Student: Which surface of the target, head decoration protein D of bacteriophage lambda, does this nanobody cover? Here are the starting sequences.

Target: MPLTNDRDTHRSDLTLVTDPVAASARIFGGSIVMLDSSGNAVPGATAADLVARGISQEHVDNSAGSAGEKNVRSRRGVFCLTNDGSVTRTDIGGQAYVVDDETVANSDGTGTRSALGKIIDVDAKGVWVEIA

Nanobody: QVQLVESGGGLVQAGASLRLSCAASGSISDSDILALGWYRQAPGKQRELVAAIYAIYGSINYADSVKGRFTISRDRAKNMVYLQMNSLKPEDTAVYYCNFKYAEGFERVHSWGQGTQVTVSS

The two are predicted to dock like this:
Amino acid sequence: MPLTNDRDTHRSDLTLVTDPVAASARIFGGSIVMLDSSGNAVPGATAADLVARGISQEHVDNSAGSAGEKNVRSRRGVFCLTNDGSVTRTDIGGQAYVVDDETVANSDGTGTRSALGKIIDVDAKGVWVEIA
Amino acid sequence: QVQLVESGGGLVQAGASLRLSCAASGSISDSDILALGWYRQAPGKQRELVAAIYAIYGSINYADSVKGRFTISRDRAKNMVYLQMNSLKPEDTAVYYCNFKYAEGFERVHSWGQGTQVTVSS
């Protein structure tokens, strides 16, 4: 139905998100956080079909817990991640793929890796990735 | 603190196989190990990840250039990590380094070996 009055449309700050942590997971502060198929936060890993979430703002140890017993806060933005050795400046503007909780690659590993975000820059510090 | 010693490098012909070994010594709980892997660096090139075993999911990552030819494995009882390298090519020529990544409290720590040279001639 089209509007006949103004709408008070709710806004959220997209830079921080909070997610339930998967069973048996341990997430280090500053690490890549992904969502699994159940919508629970897991550390970045070589795995297909994970959804990018951000960089963890805290250390969360759910290694002895069931899913959702703890939550993790993640931040979206542009972050410097470790280069697996495959990423060059010719990859700028392309997709970064998750190798582990701190490392990215320039390809999906023939369907074994999940997308993280856009490669913004590549330098001696690593790979700058925009995680949206 | 973990100390790592690589072995098994050498000079071989293209198409040959080699098996690299990495012996780990020192005090570390298996539950603190986050990743075990092999990296390589050729002259004038940046170091690249070749293969790694991760504690999370038991997942294994291979560089695209070695997938299908190299196999990483671990013997927990002997504290060994292996890299079986088949169908070797001249572009596999590099110094190969073993790496353990492990947790010390809230910190992630890397230990590296000294490296072992692999040279593949045509």
């Amino acid at each position: 139905m089209p509007l006949t009055n103004d709408r008070d449309t709710h806004r959220s700050d997209l830079t921080l998100v909070t997610d339930p942590v998967a069973a048996s997971a341990r997430i280090f502060g500053g690490s890549i956080v992904m969502l699994d198929s159940s919508g629970n936060a897991v550390p970045g890993a070589t795995a297909a079909d994970l959804v990018a979430r951000g960089i963890s703002q805290e250390h969360v140890d759910n290694s002895a817990g069931s899913a959702g017993e703890k939550n993790v806060r993640s931040r979206r933005g542009v972050f410097c991640l470790t280069n697996d050795g495959s990423v060059t400046r010719t990859d700028i503007g392309g997709q970064a793929y998750v190798v582990d909780d701190e490392t990215v690659a320039n390809s999906d590993g023939t369907g074994t890796r999940s997308a993280l975000g856009k490669i913004i820059d590549v330098d001696a510090k690593g790979v700058w990735v925009e995680i949206a | 603190q973990v100390q790592l010693v690589e072995s098994g490098g050498g000079l071989v012909q293209a198409g040959a196989s080699l098996r690299l070994s990495c012996a780990a010594s020192g005090s570390i709980s298996d539950s603190d190990i986050l990743a075990l892997g092999w990296y390589r660096q050729a002259p004038g090139k940046q170091r690249e990840l070749v293969a790694a075993i991760y504690a999370i999911y038991g997942s294994i990552n291979y560089a695209d250039s070695v997938k299908g030819r190299f196999t990483i494995s671990r013997d927990r009882a002997k504290n060994m990590v292996y890299l079986q390298m088949n169908s070797l090519k001249p572009e596999d020529t590099a110094v190969y380094y073993c790496n353990f990544k492990y947790a010390e409290g809230f910190e992630r720590v890397h230990s590296w070996g000294q490296g072992t040279q692999v040279t593949v001639s045509s």

Tutor: It covers a patch made mostly of loops, with a few strand residues. The target offers nonpolar spots at Phe28, Val42 and Pro43, an acidic run of Asp100, Asp101 and Glu102, and polar groups such as Thr46 and Arg113. Numbering is sequential along each chain, with no antibody scheme, and mutations are always in the binder. Every structure and effect we discuss is computed, and none has been confirmed by experiment.

Student: What happens with S59R+R108L, in CDR2 and CDR3?

Tutor: The pair is expected to hurt badly. In the starting design, the binder's Ser59 only grazes the target's Ala45 and Thr46, while its Arg108 lies against the target's Phe28 and Glu102 and forms a salt bridge with Asp101. Leucine cannot supply that charge, but the mutant has no reliable placement, and the two effects cannot be separated.

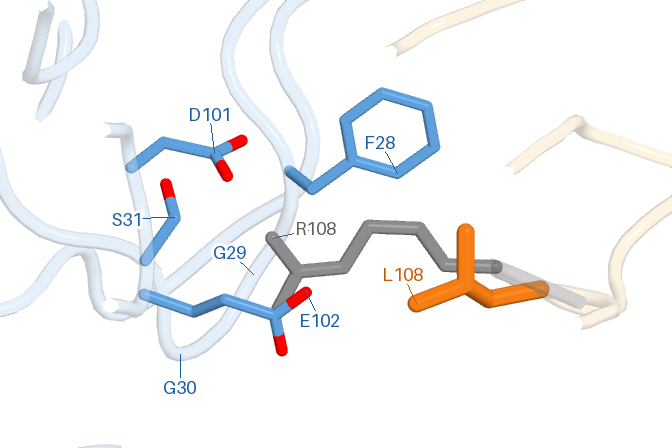
R108L, overlaid on the earlier design's pose near the target's Phe28, Asp101 and Glu102, with the old side chain gray, the new one orange and target residues blue. The close-ups each come from a single predicted structure, whose polar contacts are dashed; the text goes by what most predictions agree on, which may be fewer bonds.

Student: And Y57F, in CDR2 of the starting design?

Tutor: Predicted binding is essentially unchanged. Tyr57 rests against the target's Val42, and phenylalanine keeps that contact while adding Ala45 and Ala47. Elsewhere, the binder's Gln46 loses a hydrogen bond to the backbone of the target's Gly85. The hydroxyl seems dispensable on this nonpolar spot, but with no gain, tyrosine stays.

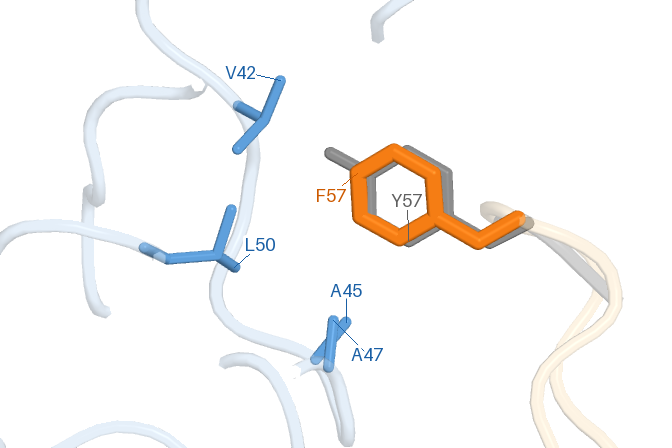
Y57F beside the target's Val42, Ala45 and Ala47.

Student: What about R108Y?

Tutor: It is predicted to destabilize the complex severely, leaving the binding mode uncertain. A tyrosine ring could in principle lie against the target's Phe28, but it has no positive charge for Asp101, which is the likely problem.

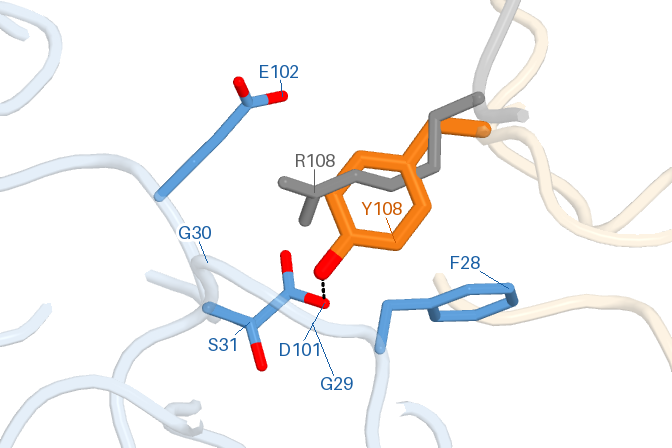
R108Y with the target's Phe28, Asp101 and Glu102.

Student: How does I56S+Y57N fare in CDR2?

Tutor: This mutant is expected to be a much weaker binder, and it cannot be positioned with confidence. The binder's Ile56 and Tyr57 cover the target's Pro43 and Val42, respectively. Two smaller, polar side chains probably cover them poorly, though either mutation could be responsible.

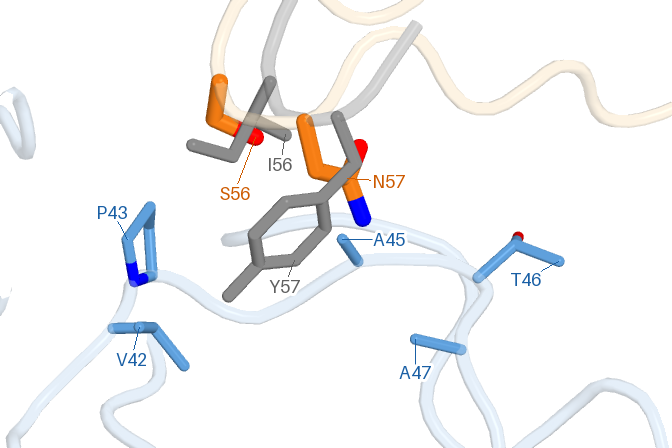
I56S+Y57N near the target's Val42, Pro43 and Ala45.

Student: And Y57K by itself?

Tutor: Predicted binding is sharply reduced, with no dependable structure. Lysine trades the flat ring on the target's Val42 for a flexible, charged chain. Since phenylalanine is tolerated, I infer that the ring matters.

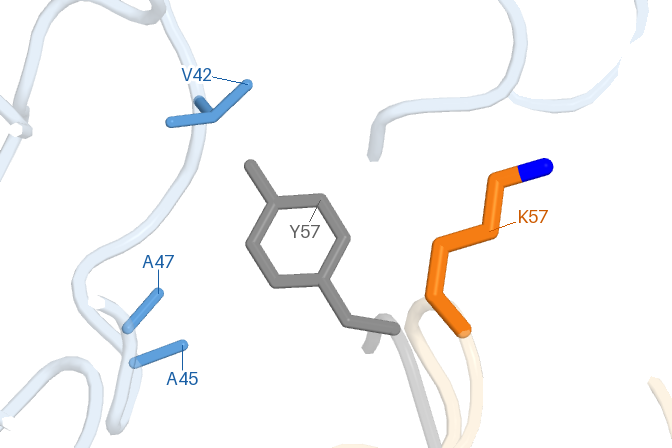
Y57K near the target's Val42, Ala45 and Ala47.

Student: What does Y57D+R108I do?

Tutor: It is predicted to be very harmful. It removes both the ring that meets the target's Val42 and the charge that pairs with Asp101. No trustworthy arrangement emerges, and I cannot divide the blame.

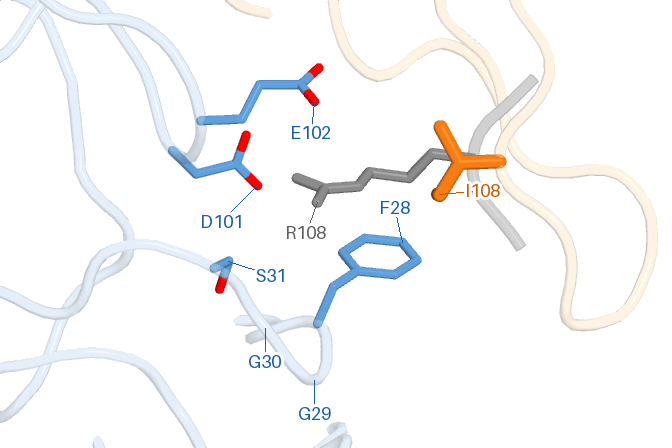
R108I, overlaid on the earlier design's pose, with the target's Phe28, Asp101 and Glu102.

Student: How about S29P+F106L, in CDR1 and CDR3?

Tutor: This pair is expected to help, and the mutant becomes the best design so far. The binder's position 29 has no lasting target contact as serine or proline. Leu106 sits against the target's His59, as Phe106 does, and the hydrogen bond from the binder's Gln46 to Gly85 disappears. Those contacts do not explain the gain. Proline may stiffen CDR1, or leucine may fit better, but neither is tested alone. Both are carried forward.

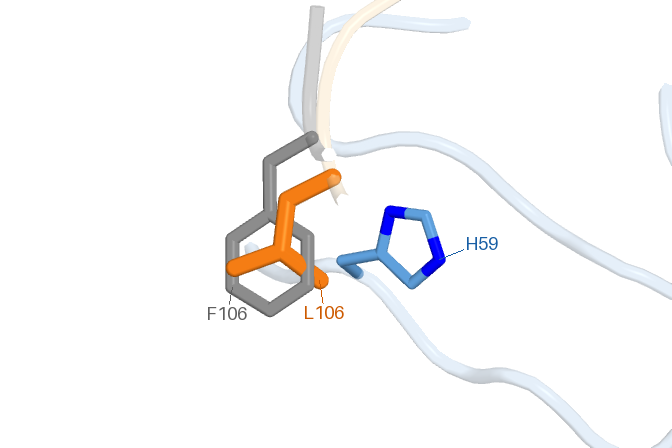
F106L next to the target's His59.

Student: On that new background, what does Y54H do in CDR2?

Tutor: It is expected to hurt greatly. The binder's Tyr54 both leans on the target's Asp100 and hydrogen-bonds to it. Histidine can form hydrogen bonds too, but it is shorter and may not reach. The mutant's placement is too uncertain to check that.

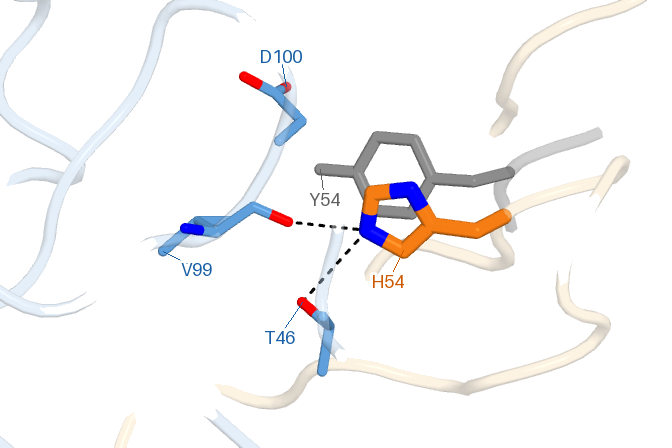
Y54H with the target's Thr46, Val99 and Asp100.

Student: What about I56G+G105R, in CDR2 and CDR3?

Tutor: Predicted binding is far lower, and no clear docking remains. Glycine removes the side chain that meets the target's Pro43. The binder's Gly105 hydrogen-bonds through its backbone to the target's Arg26, and arginine there might strain the loop or repel that positive charge. Either could account for the loss.

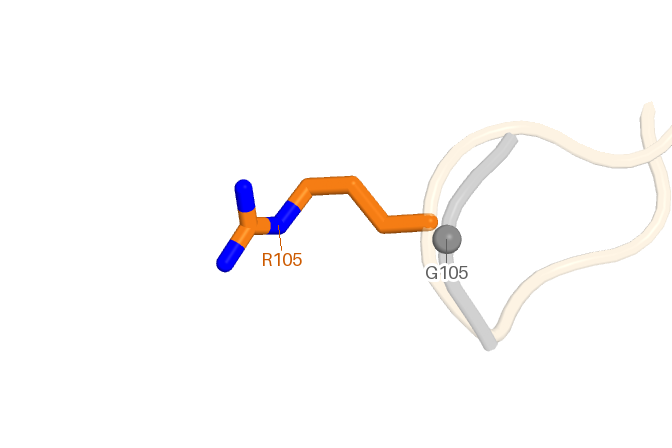
G105R, with no target residue close enough to be drawn.

Student: And D32I+S59G, in CDR1 and CDR2?

Tutor: The combination is predicted to destabilize the complex substantially, with no settled geometry. In the best design so far, the binder's Asp32 just brushes the target's Arg26, and Ser59 rests against Thr46. Such modest contacts hardly explain so large a loss. A lost charge attraction or a looser CDR2 is possible.

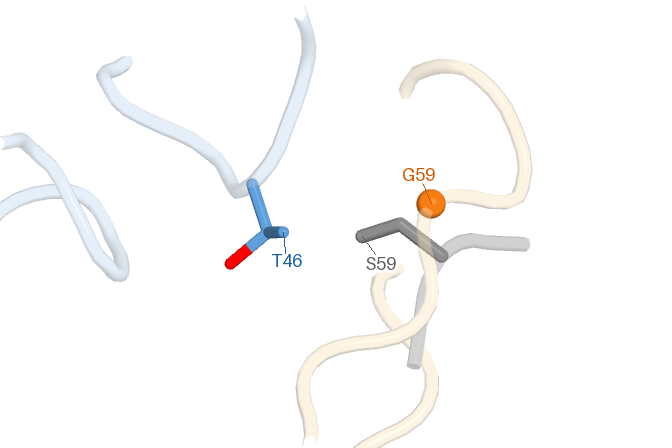
S59G beside the target's Thr46.

Student: What if the mutation is Y57L?

Tutor: That gives what is expected to be a far weaker binder, again of uncertain orientation. On this background, Tyr57 lies across the target's Ala45 and Ala47. Leucine is nonpolar but branched and shorter, so hydrophobicity alone seems insufficient. A broad aromatic face apparently suits this spot.

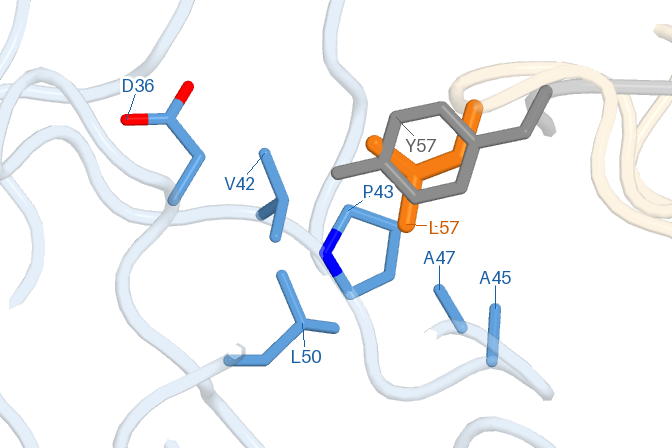
Y57L near the target's Val42, Ala45 and Ala47.

Student: What comes of N61V, in CDR2?

Tutor: It is predicted to be highly harmful. The binder's Asn61 hydrogen-bonds to the target's Thr46 and Arg113 and fits against Thr46 and Val99. Valine is similar in size, but its side chain cannot form hydrogen bonds. That plausibly explains why no convincing complex forms.

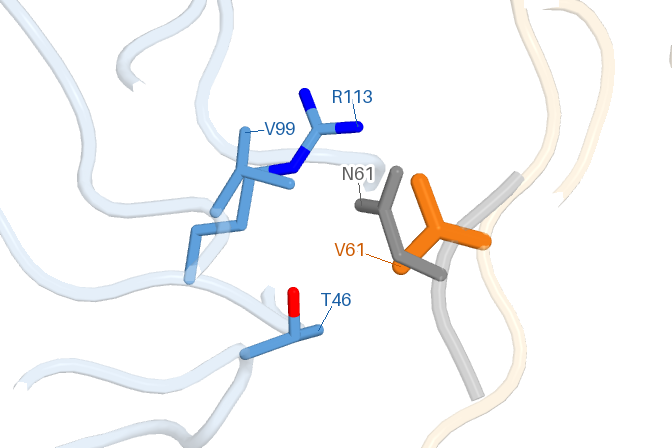
N61V among the target's Thr46, Val99 and Arg113.

Student: And E107I, in CDR3?

Tutor: Predicted binding is reduced, though not drastically. Glutamate and isoleucine alike only skim the target's Phe28. The mutant even gains contacts elsewhere: the binder's Gln46 meets Gly85, its Tyr57 meets Val42, and its Lys101 forms a salt bridge with the target's Asp100. The contacts do not account for the decline, so a longer list of them need not mean a better design.

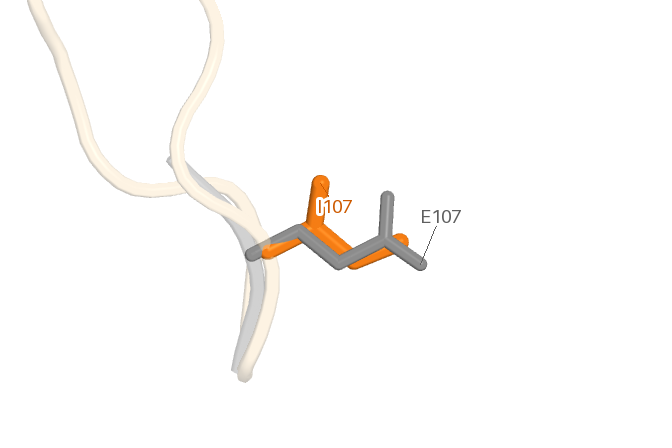
E107I, with no target residue near enough to appear.

Student: How does I56Y+A103D do, across CDR2 and CDR3?

Tutor: It is expected to hurt severely, and the fit cannot be resolved. Ile56 meets the target's Pro43, while the binder's Ala103 lightly touches Arg26 and Phe28. Tyrosine might be too bulky, or aspartate unwelcome beside the Phe28 ring. This mutant cannot distinguish the two.

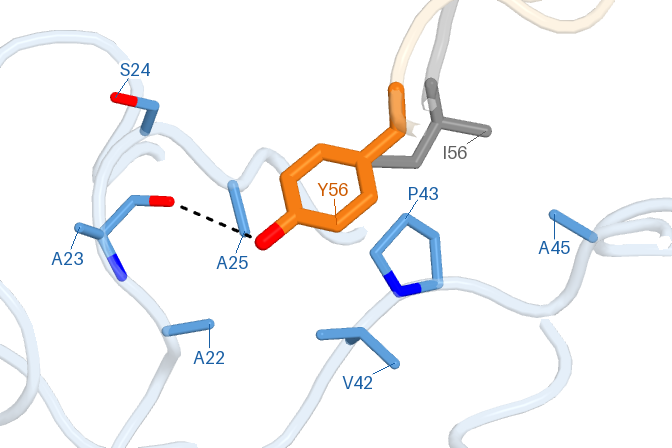
I56Y near the target's Ser24, Ala25, Val42 and Pro43.

Student: What about Y54N+G105S?

Tutor: A large drop in binding is predicted, with no credible pose. Asparagine is much shorter than the tyrosine that bonds to the target's Asp100. Serine may restrict the binder's backbone where Gly105 bonds to Arg26. The result agrees with Y54H, but says nothing separate about Gly105.

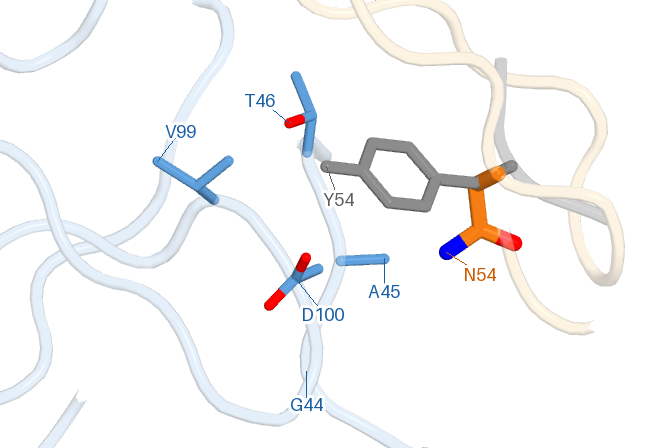
Y54N with the target's Thr46, Val99 and Asp100.

Student: And A103H alone?

Tutor: It is predicted to destabilize the complex strongly, leaving its geometry in doubt. Alanine makes only slight contact with the target's Arg26 and Phe28, but that need not mean there is spare room. Histidine probably crowds them or distorts CDR3.

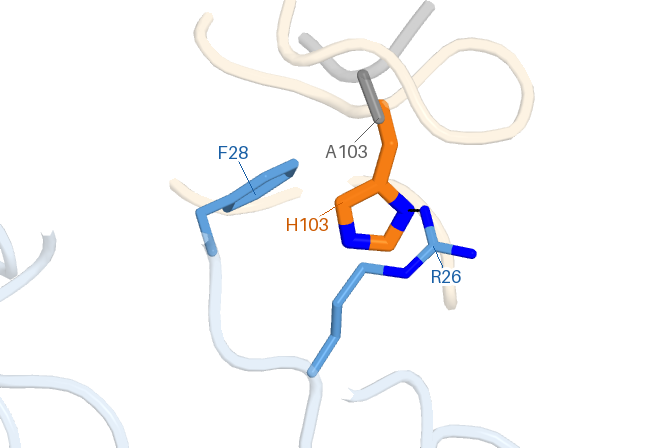
A103H beside the target's Arg26 and Phe28.

Student: What does R108L do without S59R?

Tutor: It is expected to make a much weaker binder, and here the new contacts can be read. In the best design so far, Arg108 lies against the target's Phe28 and forms salt bridges with Asp101 and Glu102. Leucine keeps the Phe28 contact and loses both bridges. Together with R108Y, that points to the positive charge as the important feature.

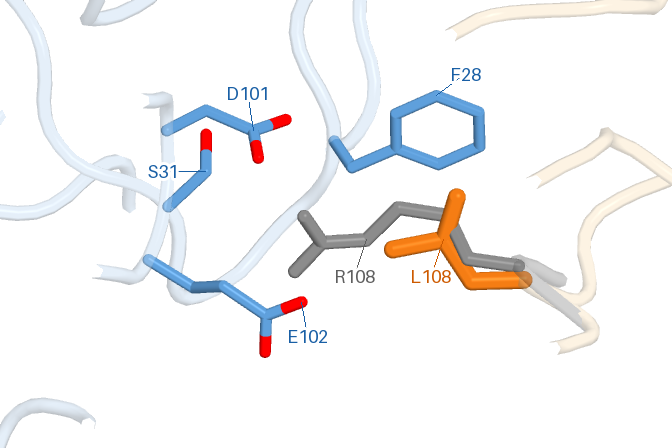
R108L with the target's Phe28, Ser31, Asp101 and Glu102.

Student: And I56E?

Tutor: It is predicted to be helpful, and the mutation is kept. Glutamate still rests against the target's Pro43, presumably through the carbons of its side chain. The binder's Tyr57 regains contact with Val42 and loses Ala47. No new salt bridge appears for Glu56, so the contacts leave the gain largely unexplained. Evidently this position need not be hydrophobic.

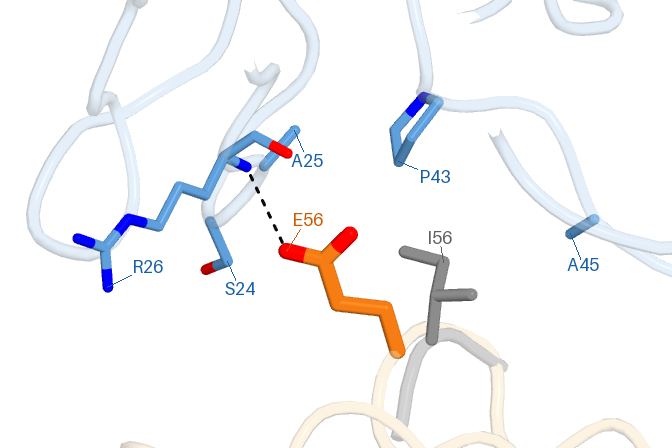
I56E near the target's Ser24, Arg26, Pro43 and Ala45.

Student: Which design is best overall?

Tutor: The one carrying S29P+I56E+F106L. Its predicted binding is greatly improved over the start, though the modelled interface is only moderately confident.

Final design: QVQLVESGGGLVQAGASLRLSCAASGSIPDSDILALGWYRQAPGKQRELVAAIYAEYGSINYADSVKGRFTISRDRAKNMVYLQMNSLKPEDTAVYYCNFKYAEGLERVHSWGQGTQVTVSS

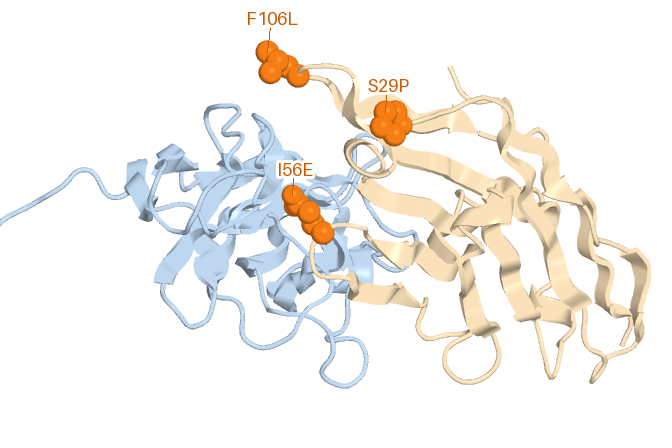
The whole final complex, with the target pale blue, the binder pale orange and the side chains that differ from the start as orange spheres.

Student: So what does this target want from a binder?

Tutor: The predictions favor positive charge facing its acidic run, supplied by the binder's Arg108 and, in a contact never tested by mutation, Lys101. In CDR2 they favor Tyr54 reaching the target's Asp100, an aromatic ring at position 57 over Val42 and Ala45, and Asn61 hydrogen-bonding to Thr46 and Arg113. They prefer glutamate to isoleucine at binder position 56, beside the target's Pro43, and favor Pro29 with Leu106 as a pair.

The model also relies on untested contacts. The binder's Leu34 meets the target's Phe28, and its framework residues Leu49, Tyr62, Asp64 and Lys67 bond to the target's Asp84, Arg113, Ser107 and Gly109.

In the binder, the predictions argue against an uncharged residue at 108, a nonaromatic one at 57, a shorter one at 54, a nonpolar one at 61, bulk at 103 and isoleucine at 107. Asp32, Ser59 and Gly105 change only in unfavorable pairs, so keeping them is a precaution.